# A minibinder against the loops and strands of TonB

A tyrosine on a loop of TonB, the energy transducer from Xanthomonadaceae, marked one edge of this binding site. It offered an aromatic ring to lean against, with polar backbone on either side. The designs compared here were variants of a 73-residue helical minibinder. Nothing was tested at the bench: the structures and all effects on binding were computed predictions.

Target: MGPPDPPPTAARGGQVGINEISDELVAGQRMVLADTESFIPPLDDEGNQAPVYPSSLLGKALPPSVICLRVVVGADGRVPSSTPLEQPPLCPAQASLDPLMLQAARSAVATWRFEPGLRCLFPDVETKRTTYGSCGESPSRAEPVTLTYRFVFEQRDGKGTVRIGGGE

Starting binder: HYTKEQLKYYRMALGYIYNYIFANAGNKPTREQFDKLFDEAFKEFKEIFGDKVLPAYYEELKQRLIRLFFPYQ

The predicted pose of the binder on its target:
């Protein structure tokens, strides 16, 4: 039983839509998949640590603060770059970001490791369907992938924590 | 944490479930659509691979895919 057909309005095998897949220095292009291809998302390593709340800010009783980063996961599973992402209302303007929080977030993601994103290369559409788009034994090619991370820096009872959006 | 074989099936499940959700709801499912499609896909994957699908995979895959589909939440 293969995967069901995509909805009529969804891109058909073309662009991967969750996070930016391409890692172009200037233009950032989405990965385009052939009908015989699929995409496997990067898998973060269990040892990856959340950003550390800057200790110098704890004395100031600051409100919760959000840092959003566009994080490039290279084909080698390392993070060669990250940049602030401004996307109101959920991701504040870059000019409003606390520089210590931004540095904490960027320093943390720079240490992260992933199994890289994969483009699966199926010999035909039928093999893709019978494996439900998972690579299985089919060849794959690692691809750079840009992911969005939203970090919420919070203080509670004089202790700082950083929560990563989308997770618990 | 997982053996090499367990990671293989974990990664296969990740790929299957991601592509199942994308095919049925595209880039931006609602959380309700995501929850339904995730459960459908996980159940089908478990039916195919049986005891290769560890109970721990369910919650771990769900949290990873939630982060991927809903990074702002």
């Amino acid at each position: 039983m293969g995967p069901p057909d995509p909805p009529p309005t969804a891109a058909r095998g073309g662009q991967v839509g969750i996070n930016e897949i391409s890692d172009e220095l200037v233009a950032g292009q989405r990965m385009v998949l052939a009908d015989t291809e699929s995409f496997i998302p990067p898998l973060d390593d269990e040892g990856n640590q959340a950003p550390v709340y800057p200790s110098s800010l704890l004395g100031k009783a600051l409100p919760p603060s959000v840092i959003c980063l566009r994080v490039v996961v290279g084909a080698d599973g390392r993070v060669p770059s990250s940049t602030p992402l401004e996307q109101p209302p959920l991701c504040p303007a870059q000019a409003s970001l606390d520089p210590l929080m931004l540095q904490a977030a960027r320093s943390a993601v720079a240490t992260w490791r992933f199994e890289p994103g994969l483009r699966c290369l199926f010999p035909d559409v039928e093999t893709k369907r019978t494996t439900y788009g998972s690579c299985g034994e089919s060849p794959s090619r690692a691809e750079p992938v840009t992911l969005t991370y939203r970090f919420v820096f919070e203080q509670r009872d004089g202790k700082g924590t950083v929560r990563i959006g989308g997770g618990e | 944490h997982y053996t090499k074989e367990q990671l293989k099936y974990y990664r296969m499940a990740l790929g299957y479930i991601y592509n199942y959700i994308f095919a049925n709801a595209g880039n931006k499912p609602t959380r309700e659509q995501f929850d339904k499609l995730f459960d459908e896909a996980f159940k089908e994957f478990k039916e195919i691979f049986g005891d290769k699908v560890l109970p721990a995979y369910y919650e771990e895959l769900k949290q990873r895919l939630i982060r991927l589909f809903f990074p702002y939440q």

That tyrosine, target Y132, met Y16 on the binder's first helix. The same helix ran along target F39 to L43, while the third helix and tail reached target D44, T148 and Y149. Each step applied its swaps to the running best, initially the starting binder.

## The first helix along target F39 to L43

Step 1 made Y10W/N27I, and predicted affinity fell sharply. On the first helix, tryptophan rested against target L43 as tyrosine had. In the following loop, isoleucine stayed beside target G17 but could not replace asparagine's hydrogen bond to its backbone. Binder R11 also lost its hydrogen bonds to the backbone of target P41 and P116, perhaps disturbed by its bulkier neighbour.

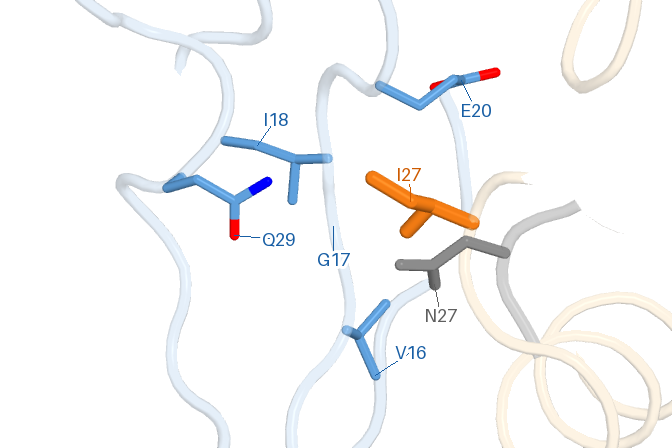
N27I near target V16, G17 and I18, with the old side chain gray, the new one orange and target residues blue. In every panel, a dashed line is a polar contact in that particular model; the text counts only contacts that most of the models share.

With H1M/Y16E, step 2 was predicted to bind far more weakly. The N-terminal histidine had lain against target E46, which methionine only grazed. Glutamate still reached target Y132, but a carboxylate was probably a poor substitute for a ring against that aromatic surface. Farther away, binder Y72 lost its hydrogen bond to target Q87.

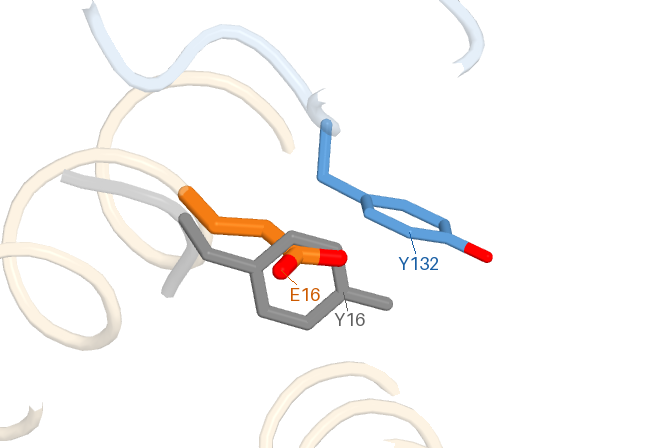
Y16E beside target Y132.

Step 3, H1K/Y18F, left predicted affinity essentially level. Lysine hydrogen-bonded to target E46 through its own backbone. On the first helix, phenylalanine kept tyrosine's contacts with target F39 and P41 and added target I18. The binder moved, however, and its R11 lost hydrogen bonds to the target backbone. Gains and losses may have cancelled, and the start remained the running best.

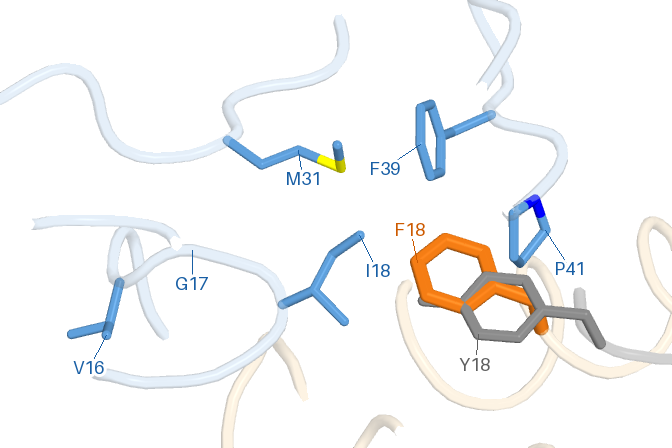
Y18F among target I18, M31, F39 and P41.

R11F/R67S, in step 4, underperformed badly in silico. Binder R11 had lain among target I40, L43 and L118 while bonding to the backbone of P41 and P116; binder R67, on the third helix, had met target Y149 and G166. The variant could not be placed reliably, so its contacts were unknown, though a phenyl ring could not have supplied arginine's hydrogen bonds.

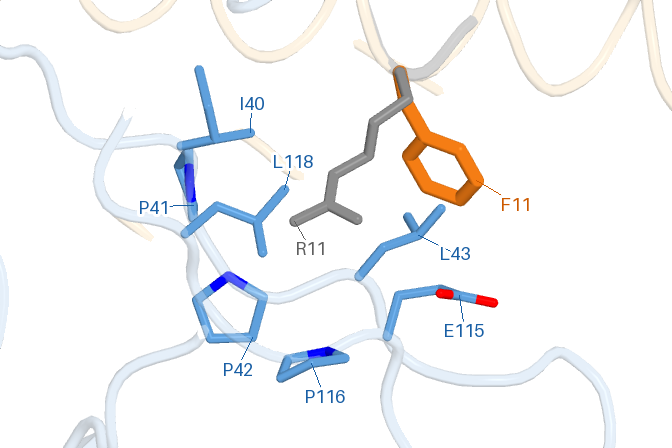
R11F near target I40, L43 and P116, with the variant laid onto the earlier design's pose.

## Around the target's Y132 loop

Step 5 introduced H1Q/M12A with no appreciable change in predicted affinity, and neither swap was kept. Glutamine loosened the terminal contact with target E46. On the first helix, alanine merely brushed target S134, as methionine had. Neither original side chain seemed to have contributed much.

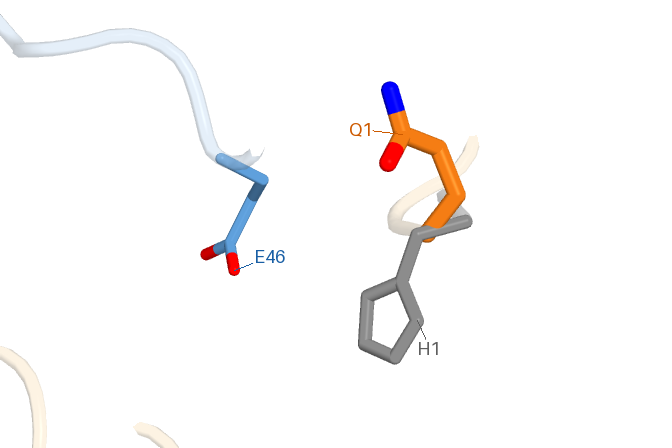
H1Q beside target E46.

Step 6 made M12Q/Q63Y, and predicted affinity rose. Where methionine had hardly engaged, glutamine settled against target Y132, G133 and S134 and hydrogen-bonded to the backbone of T131 and Y132. An amide suits a loop whose peptide groups are available for pairing. Binder position 63, on the third helix, remained peripheral, while a change in seating brought binder F22 onto target M31 and L33. The new glutamine was the likelier contributor, although it was not tested alone. Both swaps entered the running best.

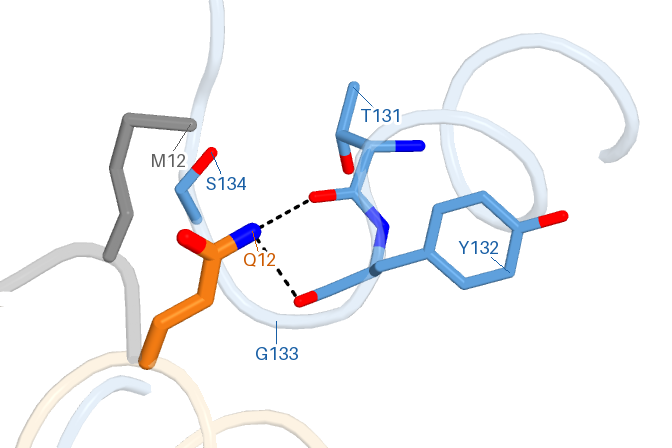
M12Q beside target T131, Y132, G133 and S134.

## The tail, the connecting loop and the aromatic cluster

In step 7, L68M/Y72R was predicted to bind more weakly than this new running best. On the third helix, methionine kept leucine's contact with target P41 but lost the main-chain hydrogen bond to target I18. In the tail, tyrosine had nestled against target L85, L90, C91 and R150, whereas arginine only skimmed target E20 in a repositioned complex. A largely nonpolar patch with its own arginine plausibly disfavored another positive charge.

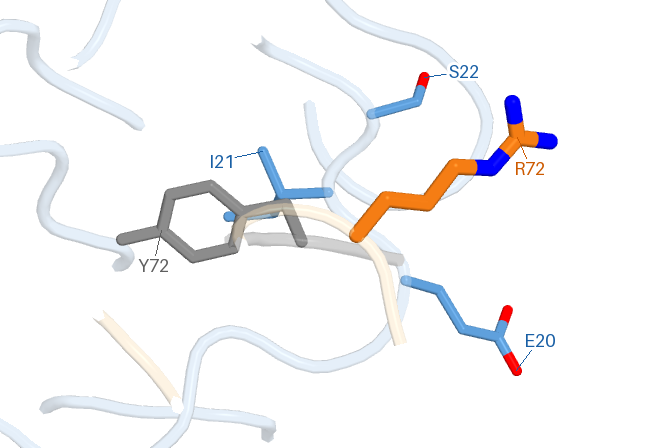
Y72R near target E20, I21 and S22, with the old binder laid onto the new pose.

Y16I/R67N followed in step 8, where predicted affinity fell steeply. Isoleucine retained contact with target Y132 and added S134, and asparagine met target V16, which arginine had scarcely reached. The damage appeared to lie elsewhere: the binder shifted, and its Q12 lost the hydrogen bonds to target T131 and Y132.

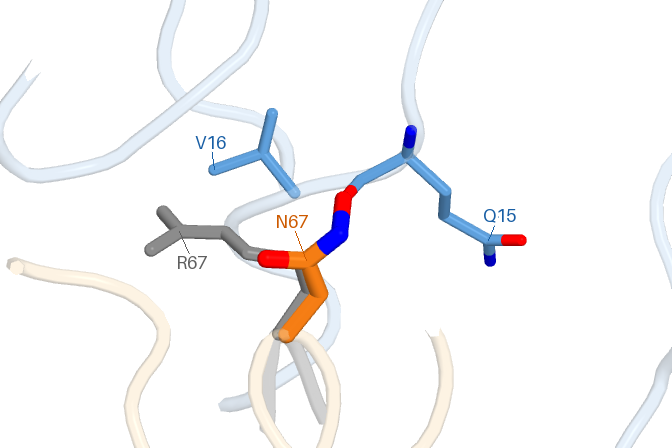
R67N near target Q15 and V16, with the old binder superposed on the new pose.

Step 9, N27F/F49G, underperformed in silico. Binder N27 had by now come to lie against target R30, but phenylalanine made only glancing contact with target G17 and E20. On the second helix, glycine removed a ring that had touched target Y132, and may also have loosened the helix. Binder R11 lost a salt bridge to target E115, and new contacts elsewhere apparently did not compensate.

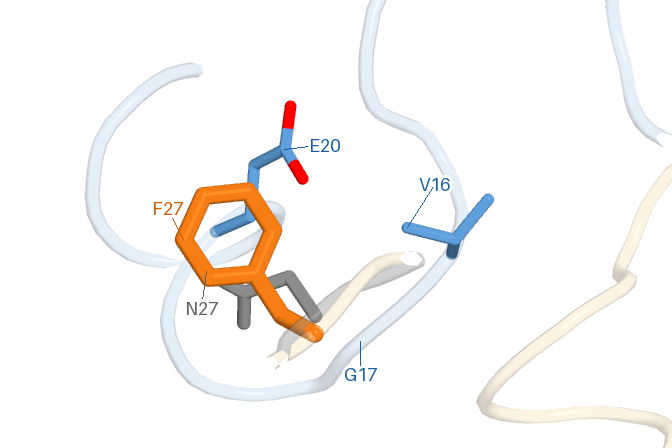
N27F near target V16, G17 and E20, with the old binder laid onto the new pose.

The H1N/I48F variant of step 10 was predicted to bind much more weakly. Asparagine gave up histidine's hydrogen bond to target E46. On the second helix, phenylalanine touched target Y132 just as isoleucine had, but binder Q12 lost its hydrogen bonds to that loop. The larger side chain may have crowded a corner already occupied by binder Y16 and F49.

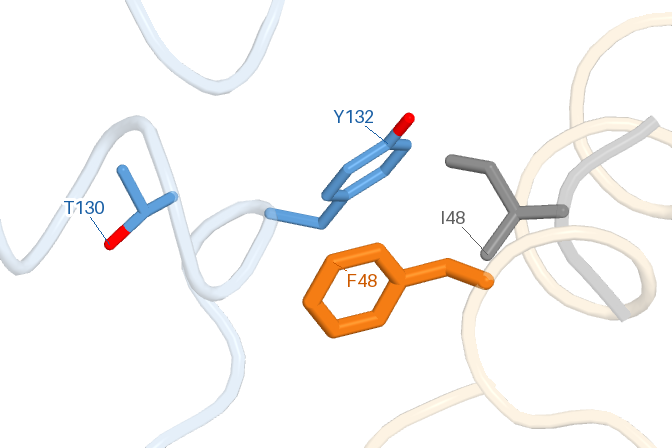
I48F beside target T130 and Y132.

Step 11 tried K28R/F49P, and predicted affinity fell. The loop lysine had sat close to the like charge of target R30, while arginine found no lasting partner. Proline, a poor fit within most helices, lost phenylalanine's contact with target Y132. As with glycine at this position, binder R11's salt bridge and binder Q12's bond to target T131 disappeared, suggesting that F49 helped seat the first helix.

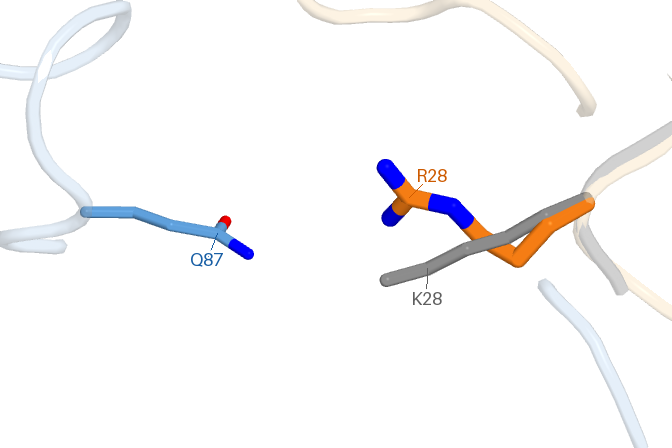
K28R and target Q87, with the old binder overlaid on the new pose.

With Y16N/L68F, step 12 underperformed by a wide margin in silico. Asparagine still touched target Y132. Phenylalanine stayed on target P41, added side-chain contact with target V16 and I18, and moved its main-chain hydrogen bond from I18 to V16. These contacts did not explain so large a drop, although the loss of aromatic surface at binder position 16 was again a candidate.

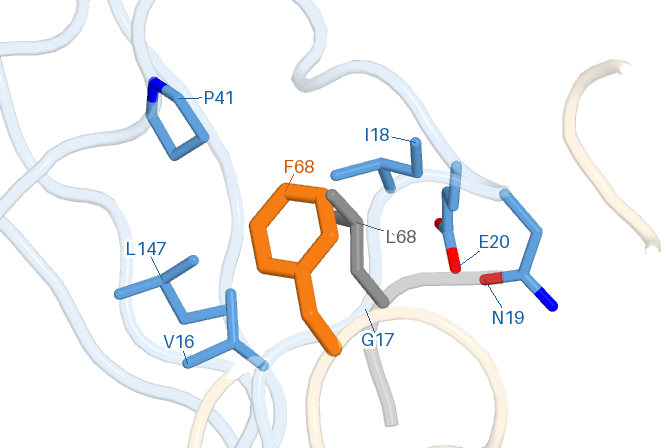
L68F among target V16, I18, P41 and L147.

## The polar side chains of the first helix

Step 13 combined Y16L/N19F, and predicted affinity fell a long way. Binder N19 had touched target S38 and hydrogen-bonded to the backbone of F39. Phenylalanine, unable to make that bond, lay against target V16 instead. Leucine preserved contact with target Y132, yet the binder moved and its Q12 lost the bonds to that loop. Hydrophobic contact alone seemed insufficient to hold the helix in register.

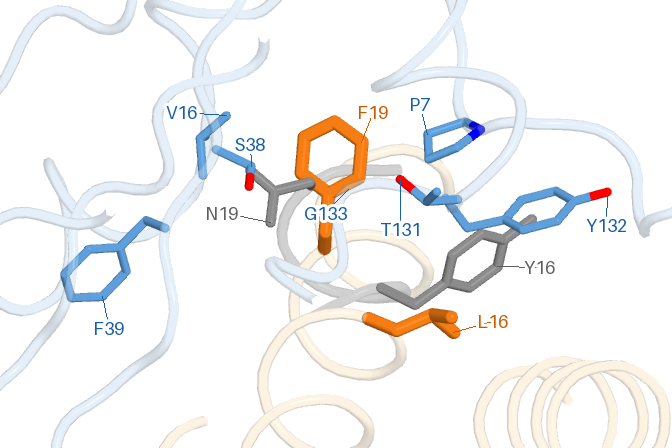
N19F and Y16L with target V16, S38, F39 and Y132.

R11L/Y16E, in step 14, was predicted to bind far more weakly. In the running best, binder R11 had paired with target E115, bonded to the backbone of P116 and leaned on I40 and L43. Leucine could mimic only its nonpolar stem, while glutamate removed the ring facing target Y132. No trustworthy arrangement emerged, so this reading rested on the old contacts alone.

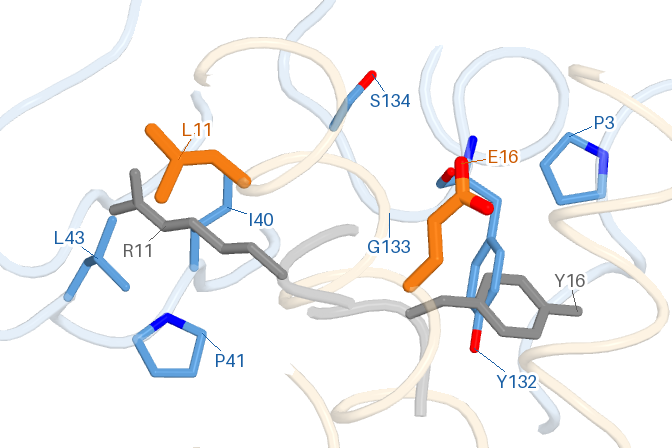
R11L and Y16E with target I40, P41, L43 and Y132.

Step 15 made R11W/Y63N, which underperformed heavily in silico. Tryptophan covered target I40, L43 and E115 and even reached P6, but formed neither arginine's salt bridge nor its bond to the backbone. Binder position 63 was marginal before and after. The likeliest reading was that this part of the target needed charge and well-placed hydrogen-bond donors more than bulk.

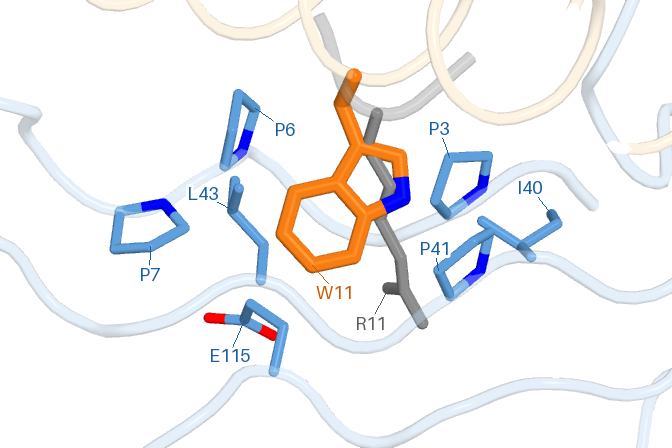
R11W among target P6, I40, L43 and E115.

## Target L43 and D44, and the loop at L33

In step 16, Y10K/R64M was predicted to bind more tightly, and it became the running best. Lysine kept tyrosine's contact with target L43, presumably through its methylene chain. On the third helix, methionine traded arginine's salt bridge to target D44 for close contact with L43 and D44. Exposed salt bridges often contribute little, so covering the leucine may have been worth more. The binder also resettled, bringing its Y2 onto target E46 and its R11 from target I40 to L118. Neither swap could be credited separately.

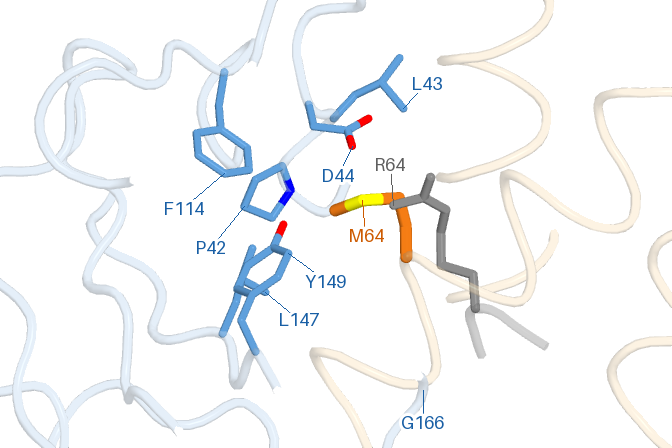
R64M near target P42, L43 and D44.

Step 17 made F22Y/Y63Q, and predicted affinity rose, so both swaps were kept. On the first helix, phenylalanine had touched target M31 and L33. Tyrosine stayed on L33 and hydrogen-bonded to its backbone, a plausible benefit of the added hydroxyl. Binder Y63, which had by then settled against target Y149 and I164, reverted to a glutamine that only skirted G165 to G167. Contacts around binder R67 rearranged too, leaving each swap's share uncertain.

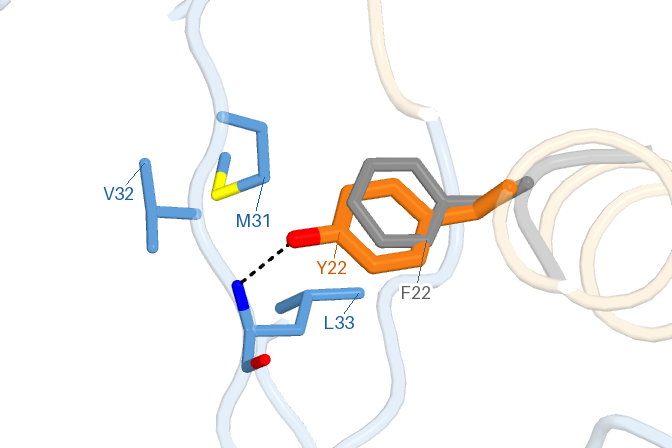
F22Y beside target M31, V32 and L33.

## The whole interface

The design from step 17 was the overall best. It carried Y10K/M12Q/F22Y/R64M relative to the start, greatly outperformed it in silico, and had a confidently modelled interface.

Final binder: HYTKEQLKYKRQALGYIYNYIYANAGNKPTREQFDKLFDEAFKEFKEIFGDKVLPAYYEELKQMLIRLFFPYQ

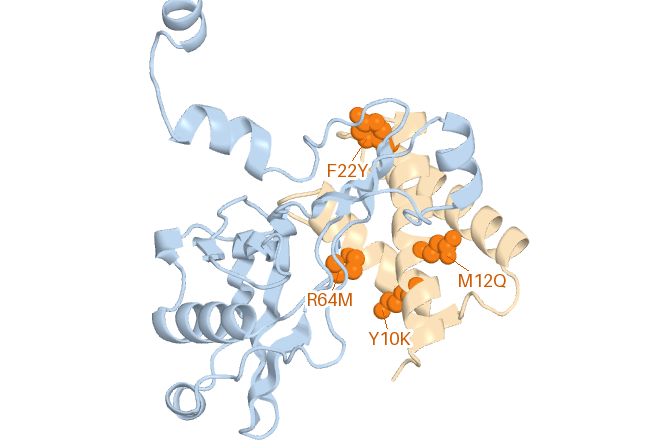
The final complex, with the target pale blue, the binder pale orange and side chains that differ from the start as orange spheres.

The predictions favored a first helix that combined rings with side chains able to bond to the target's backbone. At binder position 11 that meant arginine, reaching target E115 and P116; at 12, glutamine for target T131 and Y132; and at 22, tyrosine for target L33. Target Y132 was best served by binder Y16, I48 and F49 together. Either tyrosine or phenylalanine seemed acceptable at binder position 18, over target F39 and P41, while flexible chains with nonpolar length, binder K10 and M64, suited target L43. Binder position 1 appeared to tolerate lysine or glutamine, and 63 did not need a ring.

The predictions disfavored designs that made binder R11, N19 or N27 hydrophobic, removed the ring from Y16 or Y72, enlarged I48, shortened R67, replaced L68, or put glycine or proline at 49. Because swaps always came in pairs, these preferences remained inferences. The most consistent was to keep binder R11 and Y16, since every variant lacking either was predicted to bind far more weakly.